The target, odorant binding protein 7 from Psyllidae: MTKYHRTVCLLSIAVAILTLEIKGQTTIAPQKPTTPKLSVAQNLNKAAMECQSRLGVNQAFMSLLSTKNIPTNEKMRCFLLCVYETLGLVKDNKFIGSNARLMAARRFAEPELSKANQLIDVCEKSIVVPSNSTEFCALGRLVRKCFKEEGEKIDFFPRA

The starting design, a 65-residue minibinder: MLSRKELKRIIREELEANDDDVVRQALFGGEPSSGSGSITFQQYQQLQQLLDELEAADAADEAAQ

Structure prediction before any mutation:
Amino acid sequence: MTKYHRTVCLLSIAVAILTLEIKGQTTIAPQKPTTPKLSVAQNLNKAAMECQSRLGVNQAFMSLLSTKNIPTNEKMRCFLLCVYETLGLVKDNKFIGSNARLMAARRFAEPELSKANQLIDVCEKSIVVPSNSTEFCALGRLVRKCFKEEGEKIDFFPRA
Amino acid sequence: MLSRKELKRIIREELEANDDDVVRQALFGGEPSSGSGSITFQQYQQLQQLLDELEAADAADEAAQ
């Protein structure tokens, strides 16, 4: 319950401070110092921003990362595929379960890690792009669909 | 009055506190809880961007010394 309150307060305070600091300056060159280790969430954010820029898609595509939606059009599928590939979860049109398990181990502790590994095990076996498929970026849909459906079955997501 | 360095610390703590929920939401396809206080991935992005800008401002001030 209180996380929204703290976050809204922090955003308001930080925006005010930021507005004061950049009021007299136009920043053109993006400068992002790399830290020695980024969290999974930070890597995900970086991947999303890189894929948005690379594919030339607008900010509305970021909503795919904030909703349950499974992408149905090509641009949406390709955006998610780009994110998954950037994180190493997909390579050469295949879901890479070993990399997904490594990512899960970096983020989750028990009992959530066991749930994540169970989900990844099911999806590693079930995600297959048919050799005759004409669907561009199909893995963007298939990975998202499997993660969402199997995660719901095992109660992996925070409840509303 | 919050210093810039103290604000950065608080933002880092808030980002870390929400990492699990954001990963489940954004990577695995869940949606943010409407009544539980979980933040959205977009709110997480806003906090991270703000932290990056505060870090850049501190680096610029130190270089100007």
């Amino acid at each position: 319950m209180t996380k929204y309150h703290r976050t809204v307060c922090l955003l308001s305070i930080a925006v005010a401070i930021l507005t004061l600091e950049i009021k007299g300056q136009t920043t053109i060159a993006p400068q992002k110092p790399t830290t020695p280790k980024l969290s999974v969430a930070q890597n995900l954010n970086k991947a999303a921003m890189e894929c948005q820029s690379r594919l030339g898609v607008n900010q509305a595509f970021m909503s795919l990362l904030s909703t349950k939606n499974i992408p149905t059009n090509e641009k949406m599928r390709c955006f998610l595929l780009c994110v998954y590939e950037t994180l190493g979860l997909v390579k050469d049109n295949k879901f890479i379960g070993s990399n997904a398990r490594l990512m899960a181990a970096r983020r989750f502790a028990e009992p959530e890690l066991s749930k994540a590994n169970q989900l990844i095990d099911v999806c590693e076996k079930s995600i297959v792009v048919p050799s005759n498929s004409t669907e561009f970026c199909a893995l963007g849909r298939l990975v998202r669909k499997c993660f969402k459906e199997e995660g719901e079955k095992i109660d992996f997501f925070p409840r509303a | 009055m919050l210093s810039r360095k103290e604000l950065k610390r608080i933002i880092r703590e808030e980002l870390e506190a929400n990492d699990d929920d954001v990963v489940r939401q954004a990577l695995f396809g869940g949606e943010p809880s409407s009544g539980s206080g979980s933040i959205t991935f977009q709110q997480y992005q806003q906090l991270q961007q703000l932290l990056d800008e505060l870090e850049a401002a501190d680096a610029a001030d130190e270089a100007a010394q």

The binder's first helix sets Val23, Ala26, Leu27 and Phe28 into a largely hydrophobic site lined by the target's Leu44, Leu65, Tyr84, Phe108 and Phe147, with the target's Arg107 at the rim. Its second helix lies near the target's Asn45, and both helices meet the target's N-terminal region. All structures and effects here are computed, and none has been confirmed by experiment.

The first candidate changes the binder's glutamate 14 to lysine. Glu14 forms a salt bridge with the target's Arg6 and also contacts its Thr7 and Leu10. With this mutation, the binder may well bind just as before, according to the prediction. The pose shifts and Lys14 pairs with the target's Glu21, so one salt bridge may simply stand in for another.

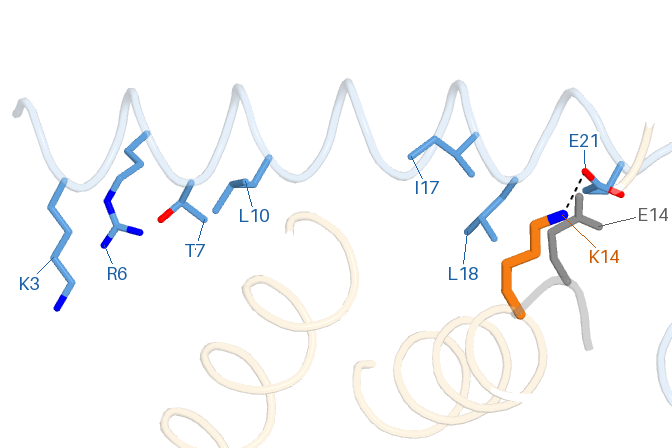
Glutamate 14 to lysine near the target's Arg6, Thr7 and Glu21, with the old side chain gray, the new one orange and target residues blue. Each close-up shows one of several predicted models, with close polar atoms joined by dashes; the text goes by what most predictions agree on, which may be fewer bonds.

Next comes glycine 30 to isoleucine, at a loop residue that grazes the target's Thr67, Lys68 and Phe157. This variant is predicted to bind less tightly than the parent sequence. It has no reliable pose, but a branched side chain may hinder a turn that glycine makes easily.

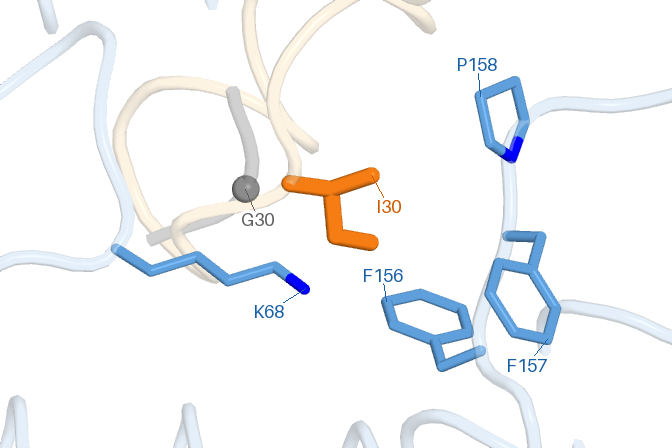
Glycine 30 to isoleucine, with the target's Lys68 and Phe157.

Glutamate 14 to methionine revisits the partner of the target's Arg6. The modelled complex is about as tight as that of the parent sequence. The pose moves again, and Met14 only brushes the target's Ile17 and Leu20, suggesting that the original salt bridge is dispensable.

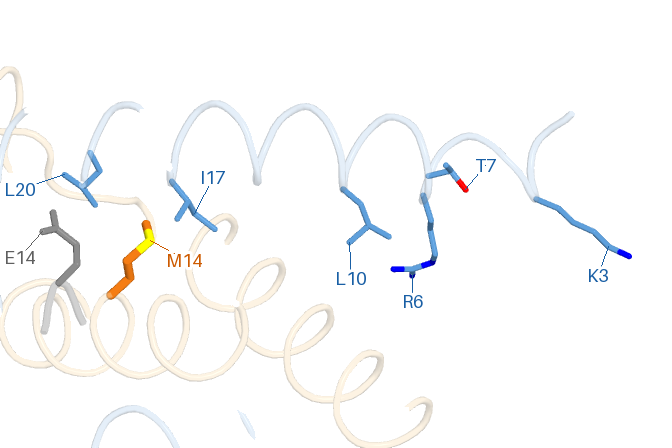
Glutamate 14 to methionine, with the target's Arg6, Ile17 and Leu20.

One candidate combines alanine 26 to serine, leucine 47 to valine and glutamate 53 to lysine. The original residues rest on the target's Leu44 and Leu65, its Leu11 and its Leu18, respectively. The binder bearing all three is expected to stick less well than the parent sequence. In a shifted pose, Ser26 adds a hydrogen bond to the backbone of the target's Leu65, Val47 loses steady contact and Lys53 meets the target's Gln25. The cost cannot be assigned to any one mutation.

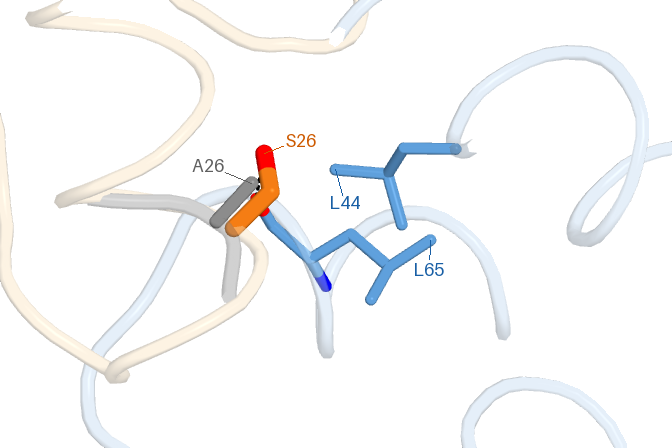
Alanine 26 to serine, with the target's Leu44 and Leu65.

Valine 23 to isoleucine alters a side chain nestled among the target's Val40, Ala41, Arg107 and Phe108. The change sharply decreases predicted affinity. No dependable pose emerges, which suggests that this niche lacks room for even one more carbon.

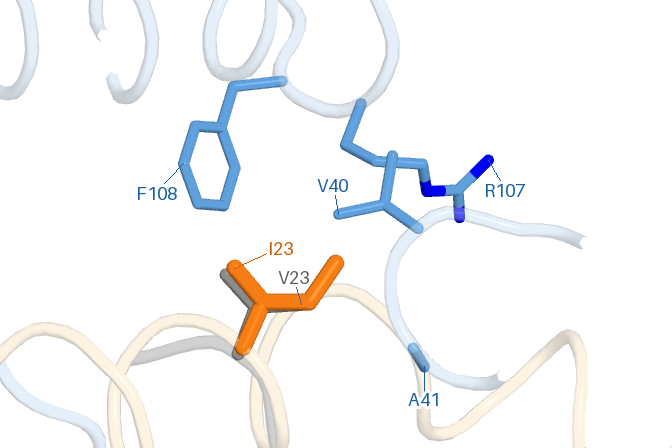
Valine 23 to isoleucine, with the target's Val40, Ala41, Arg107 and Phe108.

Alanine 17 to glutamine lengthens a residue that scarcely reaches the target's Lys3. Compared with the parent sequence, it is predicted to preserve affinity. Gln17 only skims the target's Lys3 and Arg6, probably too lightly to matter. The binder's Arg24 also loses its salt bridge to the target's Glu112, at no evident net cost.

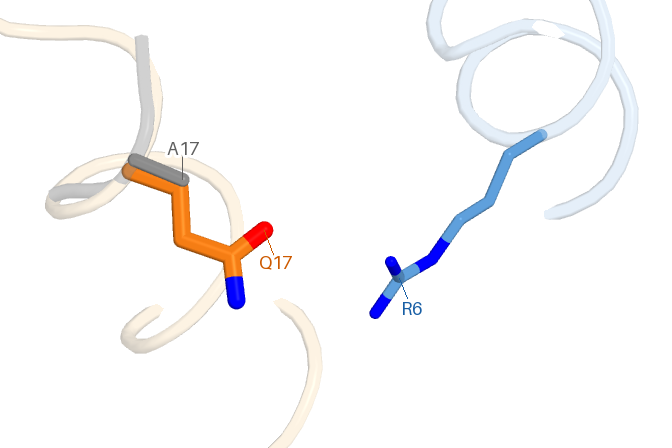
Alanine 17 to glutamine, with the target's Arg6.

Another candidate joins aspartate 21 to asparagine, arginine 24 to glutamine and phenylalanine 41 to leucine. Asp21 pairs with the target's Lys3, Arg24 lies along its Phe108, Glu112, Phe156 and Pro158, and Phe41 covers its Leu44, Asn45, Ala48 and Leu65. With these mutations, the binder is expected to bind far less avidly. Its placement becomes uncertain. Lost charge and lost packing are both plausible causes, and this candidate cannot separate them.

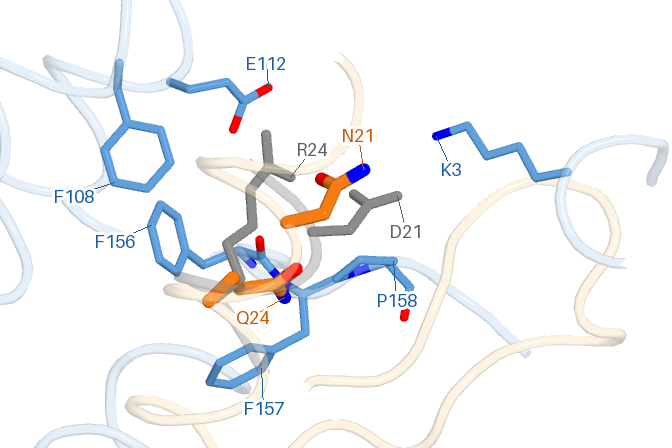
Arginine 24 to glutamine and aspartate 21 to asparagine, laid onto the earlier pose, with the target's Lys3, Phe108 and Glu112.

Glycine 35 to glutamate changes a loop residue with no lasting target contact. This variant is computed to bind more tightly, and it becomes the parent sequence. Glu35 itself only grazes the target's Arg159 and Ala160, but the binder's Gln25 gains a hydrogen bond to the target's Ser66, and the backbone of its Leu27 bonds to the target's Tyr84 and Arg144. The benefit may be indirect, with a less flexible loop helping to seat the helix.

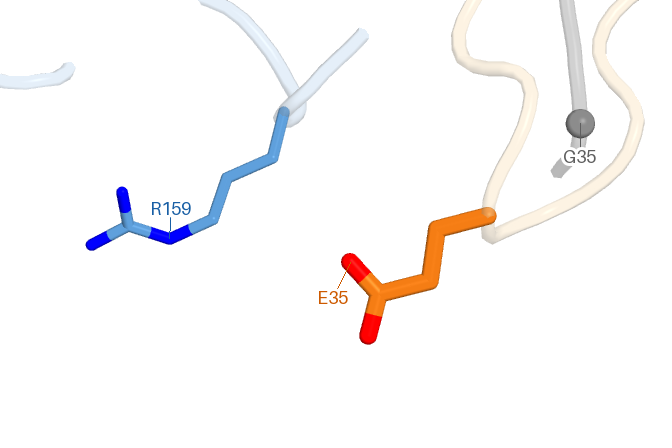
Glycine 35 to glutamate near the target's Arg159, with the old binder laid onto the new pose.

Phenylalanine 28 to asparagine replaces a ring surrounded by the target's Phe108, Leu119, Phe147, Phe156 and Phe157. The resulting complex is predicted to be far weaker than that of the parent sequence. No trustworthy pose remains. A small polar amide presumably cannot fill this aromatic pocket, and burying it would cost its hydrogen bonds to water.

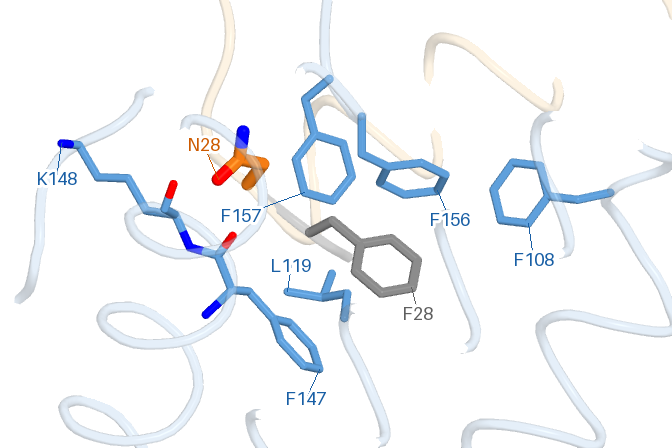
Phenylalanine 28 to asparagine, with the target's Phe108, Leu119, Phe147, Phe156 and Phe157.

Leucine 2 to phenylalanine, alanine 26 to valine and leucine 50 to valine arrive together. Leu2 brushes the target's Ile17, Ala26 sits against its Leu44 and Leu65, and Leu50 rests on its Ala14 and Leu18. The binder bearing them is expected to stick far worse than the parent sequence. Its pose is unresolved. Crowding at position 26 is a possible cause, although either other mutation could be responsible.

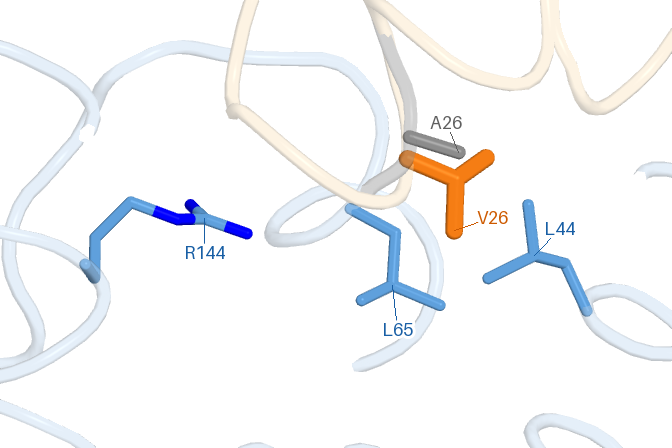
Alanine 26 to valine, with the target's Leu44, Leu65 and Arg144.

Aspartate 20 to serine removes a carboxylate that pairs with the target's Arg107, beside its Phe108. The change increases predicted affinity and is carried forward. Ser20 still lies against both residues, and the binder's Glu31 gains a salt bridge to the target's Lys68. Since the binder's Asp19 already pairs with the arginine, a small neutral neighbour may fit better than a second acid.

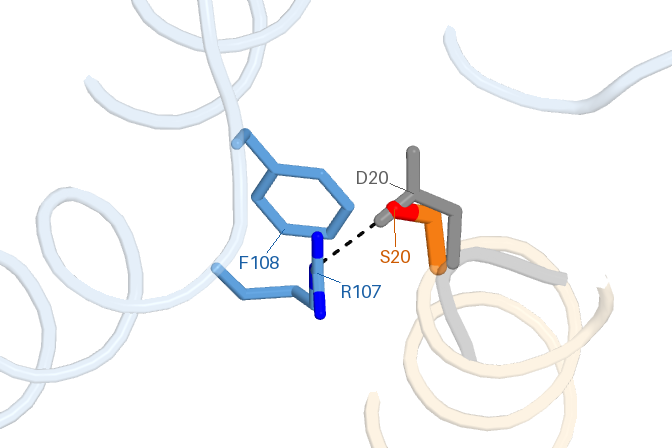
Aspartate 20 to serine, with the target's Arg107 and Phe108.

Alanine 57 to leucine enlarges a second-helix residue that makes no steady target contact. Compared with the parent sequence, it is predicted to leave affinity about the same. Leu57 reaches the target's Ile22, but this patch is probably too peripheral to add much.

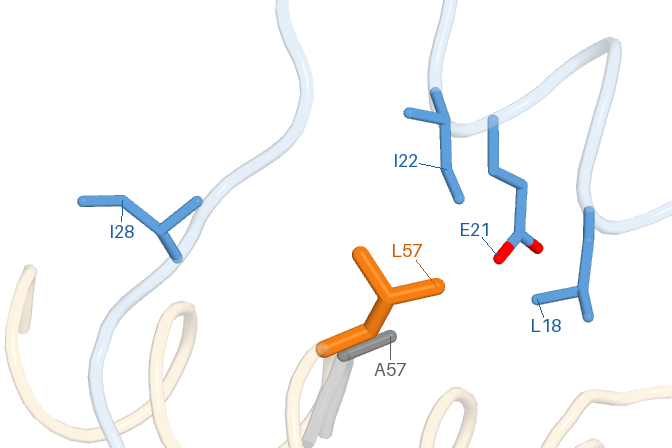
Alanine 57 to leucine, with the target's Leu18, Glu21 and Ile22.

Alanine 26 to glycine removes the methyl group that touches the target's Leu44 and Leu65. With this mutation, the binder may well bind more avidly, and that prediction makes it the parent sequence. Gly26 keeps its backbone hydrogen bond to the target's Arg144 and gains one to the backbone of Leu65, while the binder's Gly30 bonds to the backbone of the target's Thr67. The binder's Leu27 gives up some packing. Glycine likely lets the main chain approach more closely, which fits, without explaining for certain, the weaker predictions for candidates containing serine or valine here.

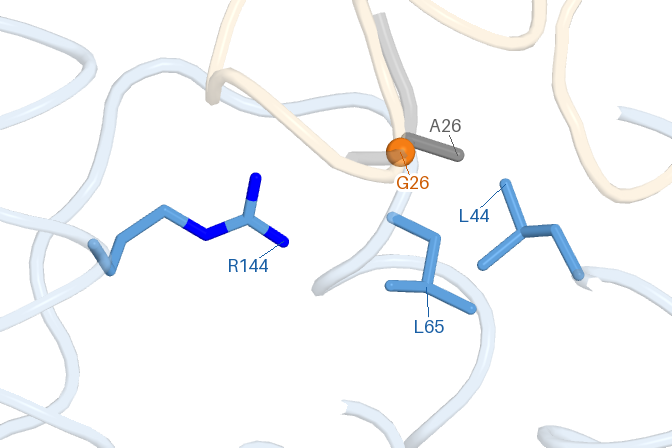
Alanine 26 to glycine, with the target's Leu44, Leu65 and Arg144.

Isoleucine 39 to asparagine changes a loop residue that leans on the target's Thr7. This variant is predicted to bind far less tightly than the parent sequence. Asn39 merely skims the target's Ser66, and the binder's Ser20, Leu27 and Gly30 lose hydrogen bonds to the target. One small lost contact hardly explains so large a drop, so the isoleucine may also brace the loop.

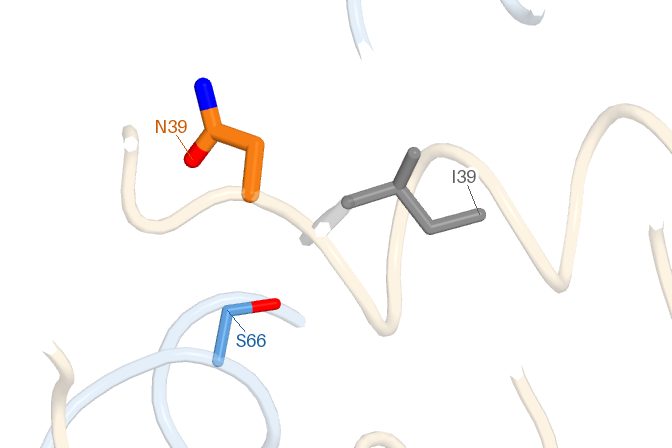
Isoleucine 39 to asparagine near the target's Ser66, with the old binder laid onto the new pose.

Leucine 27 to glutamate alters a residue that touches the target's Leu44 and bonds through its backbone to the target's Tyr84. The complex is computed to be much weaker than that of the parent sequence. It has no credible pose. Burying a charge in these mostly nonpolar surroundings is probably costly, even with the target's Arg144 nearby.

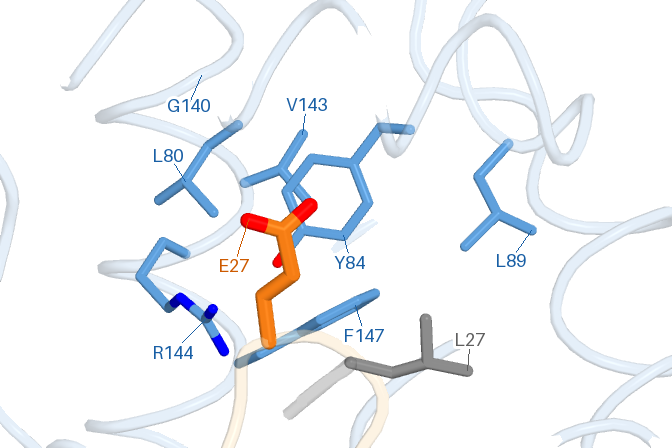
Leucine 27 to glutamate, laid onto the earlier pose, with the target's Tyr84, Leu89, Arg144 and Phe147.

A further candidate combines glutamate 14 to valine, aspartate 19 to glutamate and leucine 50 to glutamate. Glu14 engages the target's Arg6 and Thr7, Asp19 its Ser39, Ala41 and Arg107, and Leu50 its Ala14 and Leu18. The binder bearing all three is expected to stick better, and it becomes the parent sequence. In a shifted pose, Val14 meets the target's Ala16 and Leu20, Glu19 keeps the bonds to its Ser39 and Arg107, and Glu50 lies against its Cys9. The new arrangement against the target's N-terminal region may help, but no single mutation can take the credit.

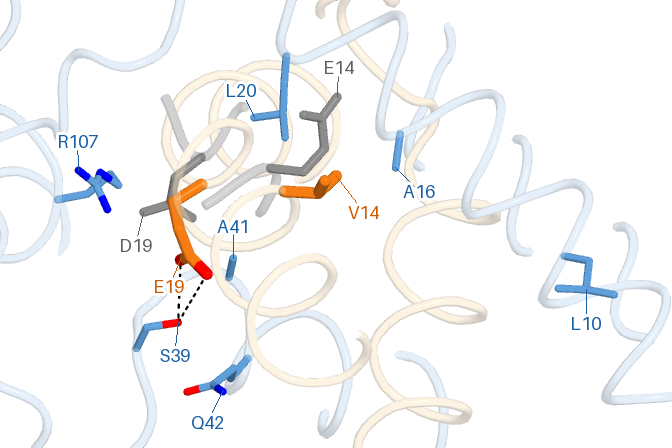
Aspartate 19 to glutamate and glutamate 14 to valine, with the target's Ala16, Leu20, Ser39 and Arg107.

Tyrosine 44 to phenylalanine removes the hydroxyl from a ring resting on the target's Ala41. The change leaves predicted affinity essentially unaltered. Phe44 makes the same contact, so the hydroxyl appears to contribute little.

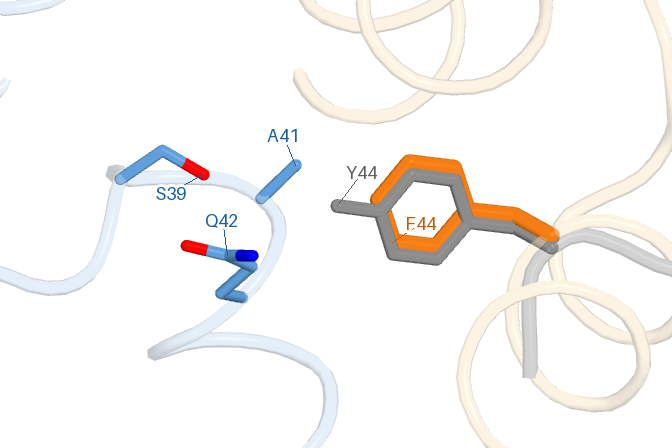
Tyrosine 44 to phenylalanine, with the target's Ser39, Ala41 and Gln42.

Glutamate 19 to leucine replaces the acid that bonds to the target's Ser39 and Arg107. Compared with the parent sequence, it is predicted to reduce affinity. Leu19 still touches the arginine but forms neither the hydrogen bond nor the salt bridge. Aspartate and glutamate both supply these, which points to the carboxylate as the useful feature.

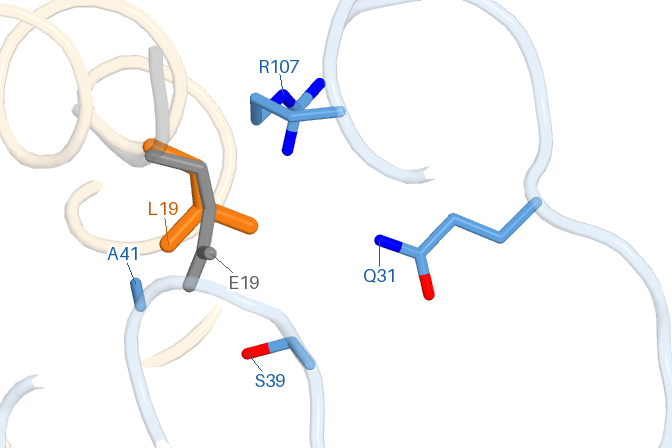
Glutamate 19 to leucine, with the target's Ser39, Ala41 and Arg107.

Glutamine 46 to phenylalanine changes a residue in faint contact with the target's Val8 and Ser12. With this mutation, the binder is expected to bind much as before. Phe46 settles against the target's His5, Cys9 and Ser12, but added packing at this edge apparently counts for little, and the parent sequence stands.

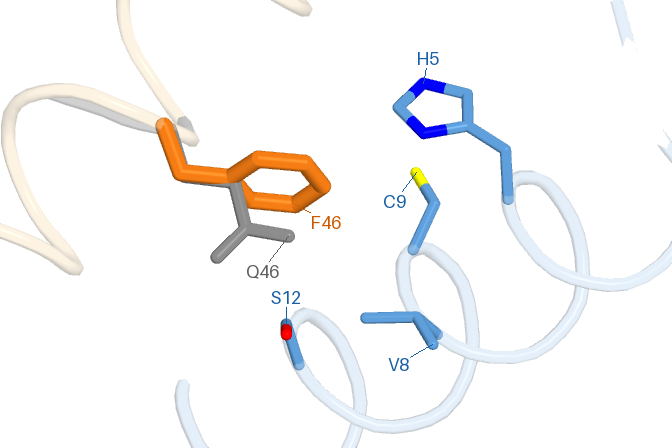
Glutamine 46 to phenylalanine, with the target's His5, Val8, Cys9 and Ser12.

The best design carries Val14, Glu19, Ser20, Gly26, Glu35 and Glu50. It has a confidently modelled interface and is predicted to bind far better than the starting design.

Its sequence: MLSRKELKRIIREVLEANESDVVRQGLFGGEPSSESGSITFQQYQQLQQELDELEAADAADEAAQ

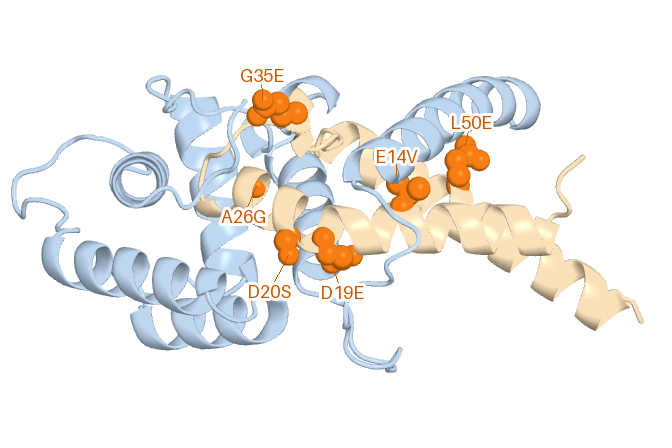
The whole final complex, with the target pale blue, the binder pale orange and side chains that differ from the start as orange spheres.

Against this target, the predictions favor a closely fitted core on the binder's first helix. That means an aromatic ring at position 28 for the target's phenylalanine-rich pocket, a nonpolar leucine at 27, valine rather than isoleucine at 23, and glycine at 26, where the backbone bonds to the target's Leu65 and Arg144. At the rim, they favor an acid at binder position 19 for the target's Ser39 and Arg107, next to a small neutral serine at 20. The binder's loop does best with Gly30, Glu35 and hydrophobic Ile39. Its Arg24 and Phe41 pack broadly and seem worth keeping, though neither is tested alone.

Binder positions 14, 17, 44, 46 and 57 tolerate the substitutions tried, and extra hydrophobic contact at the periphery brings no clear predicted gain. The changes to avoid are polar or charged side chains at 27 and 28, a polar one at 39, added bulk at 23, 30 and probably 26, and loss of the carboxylate at 19.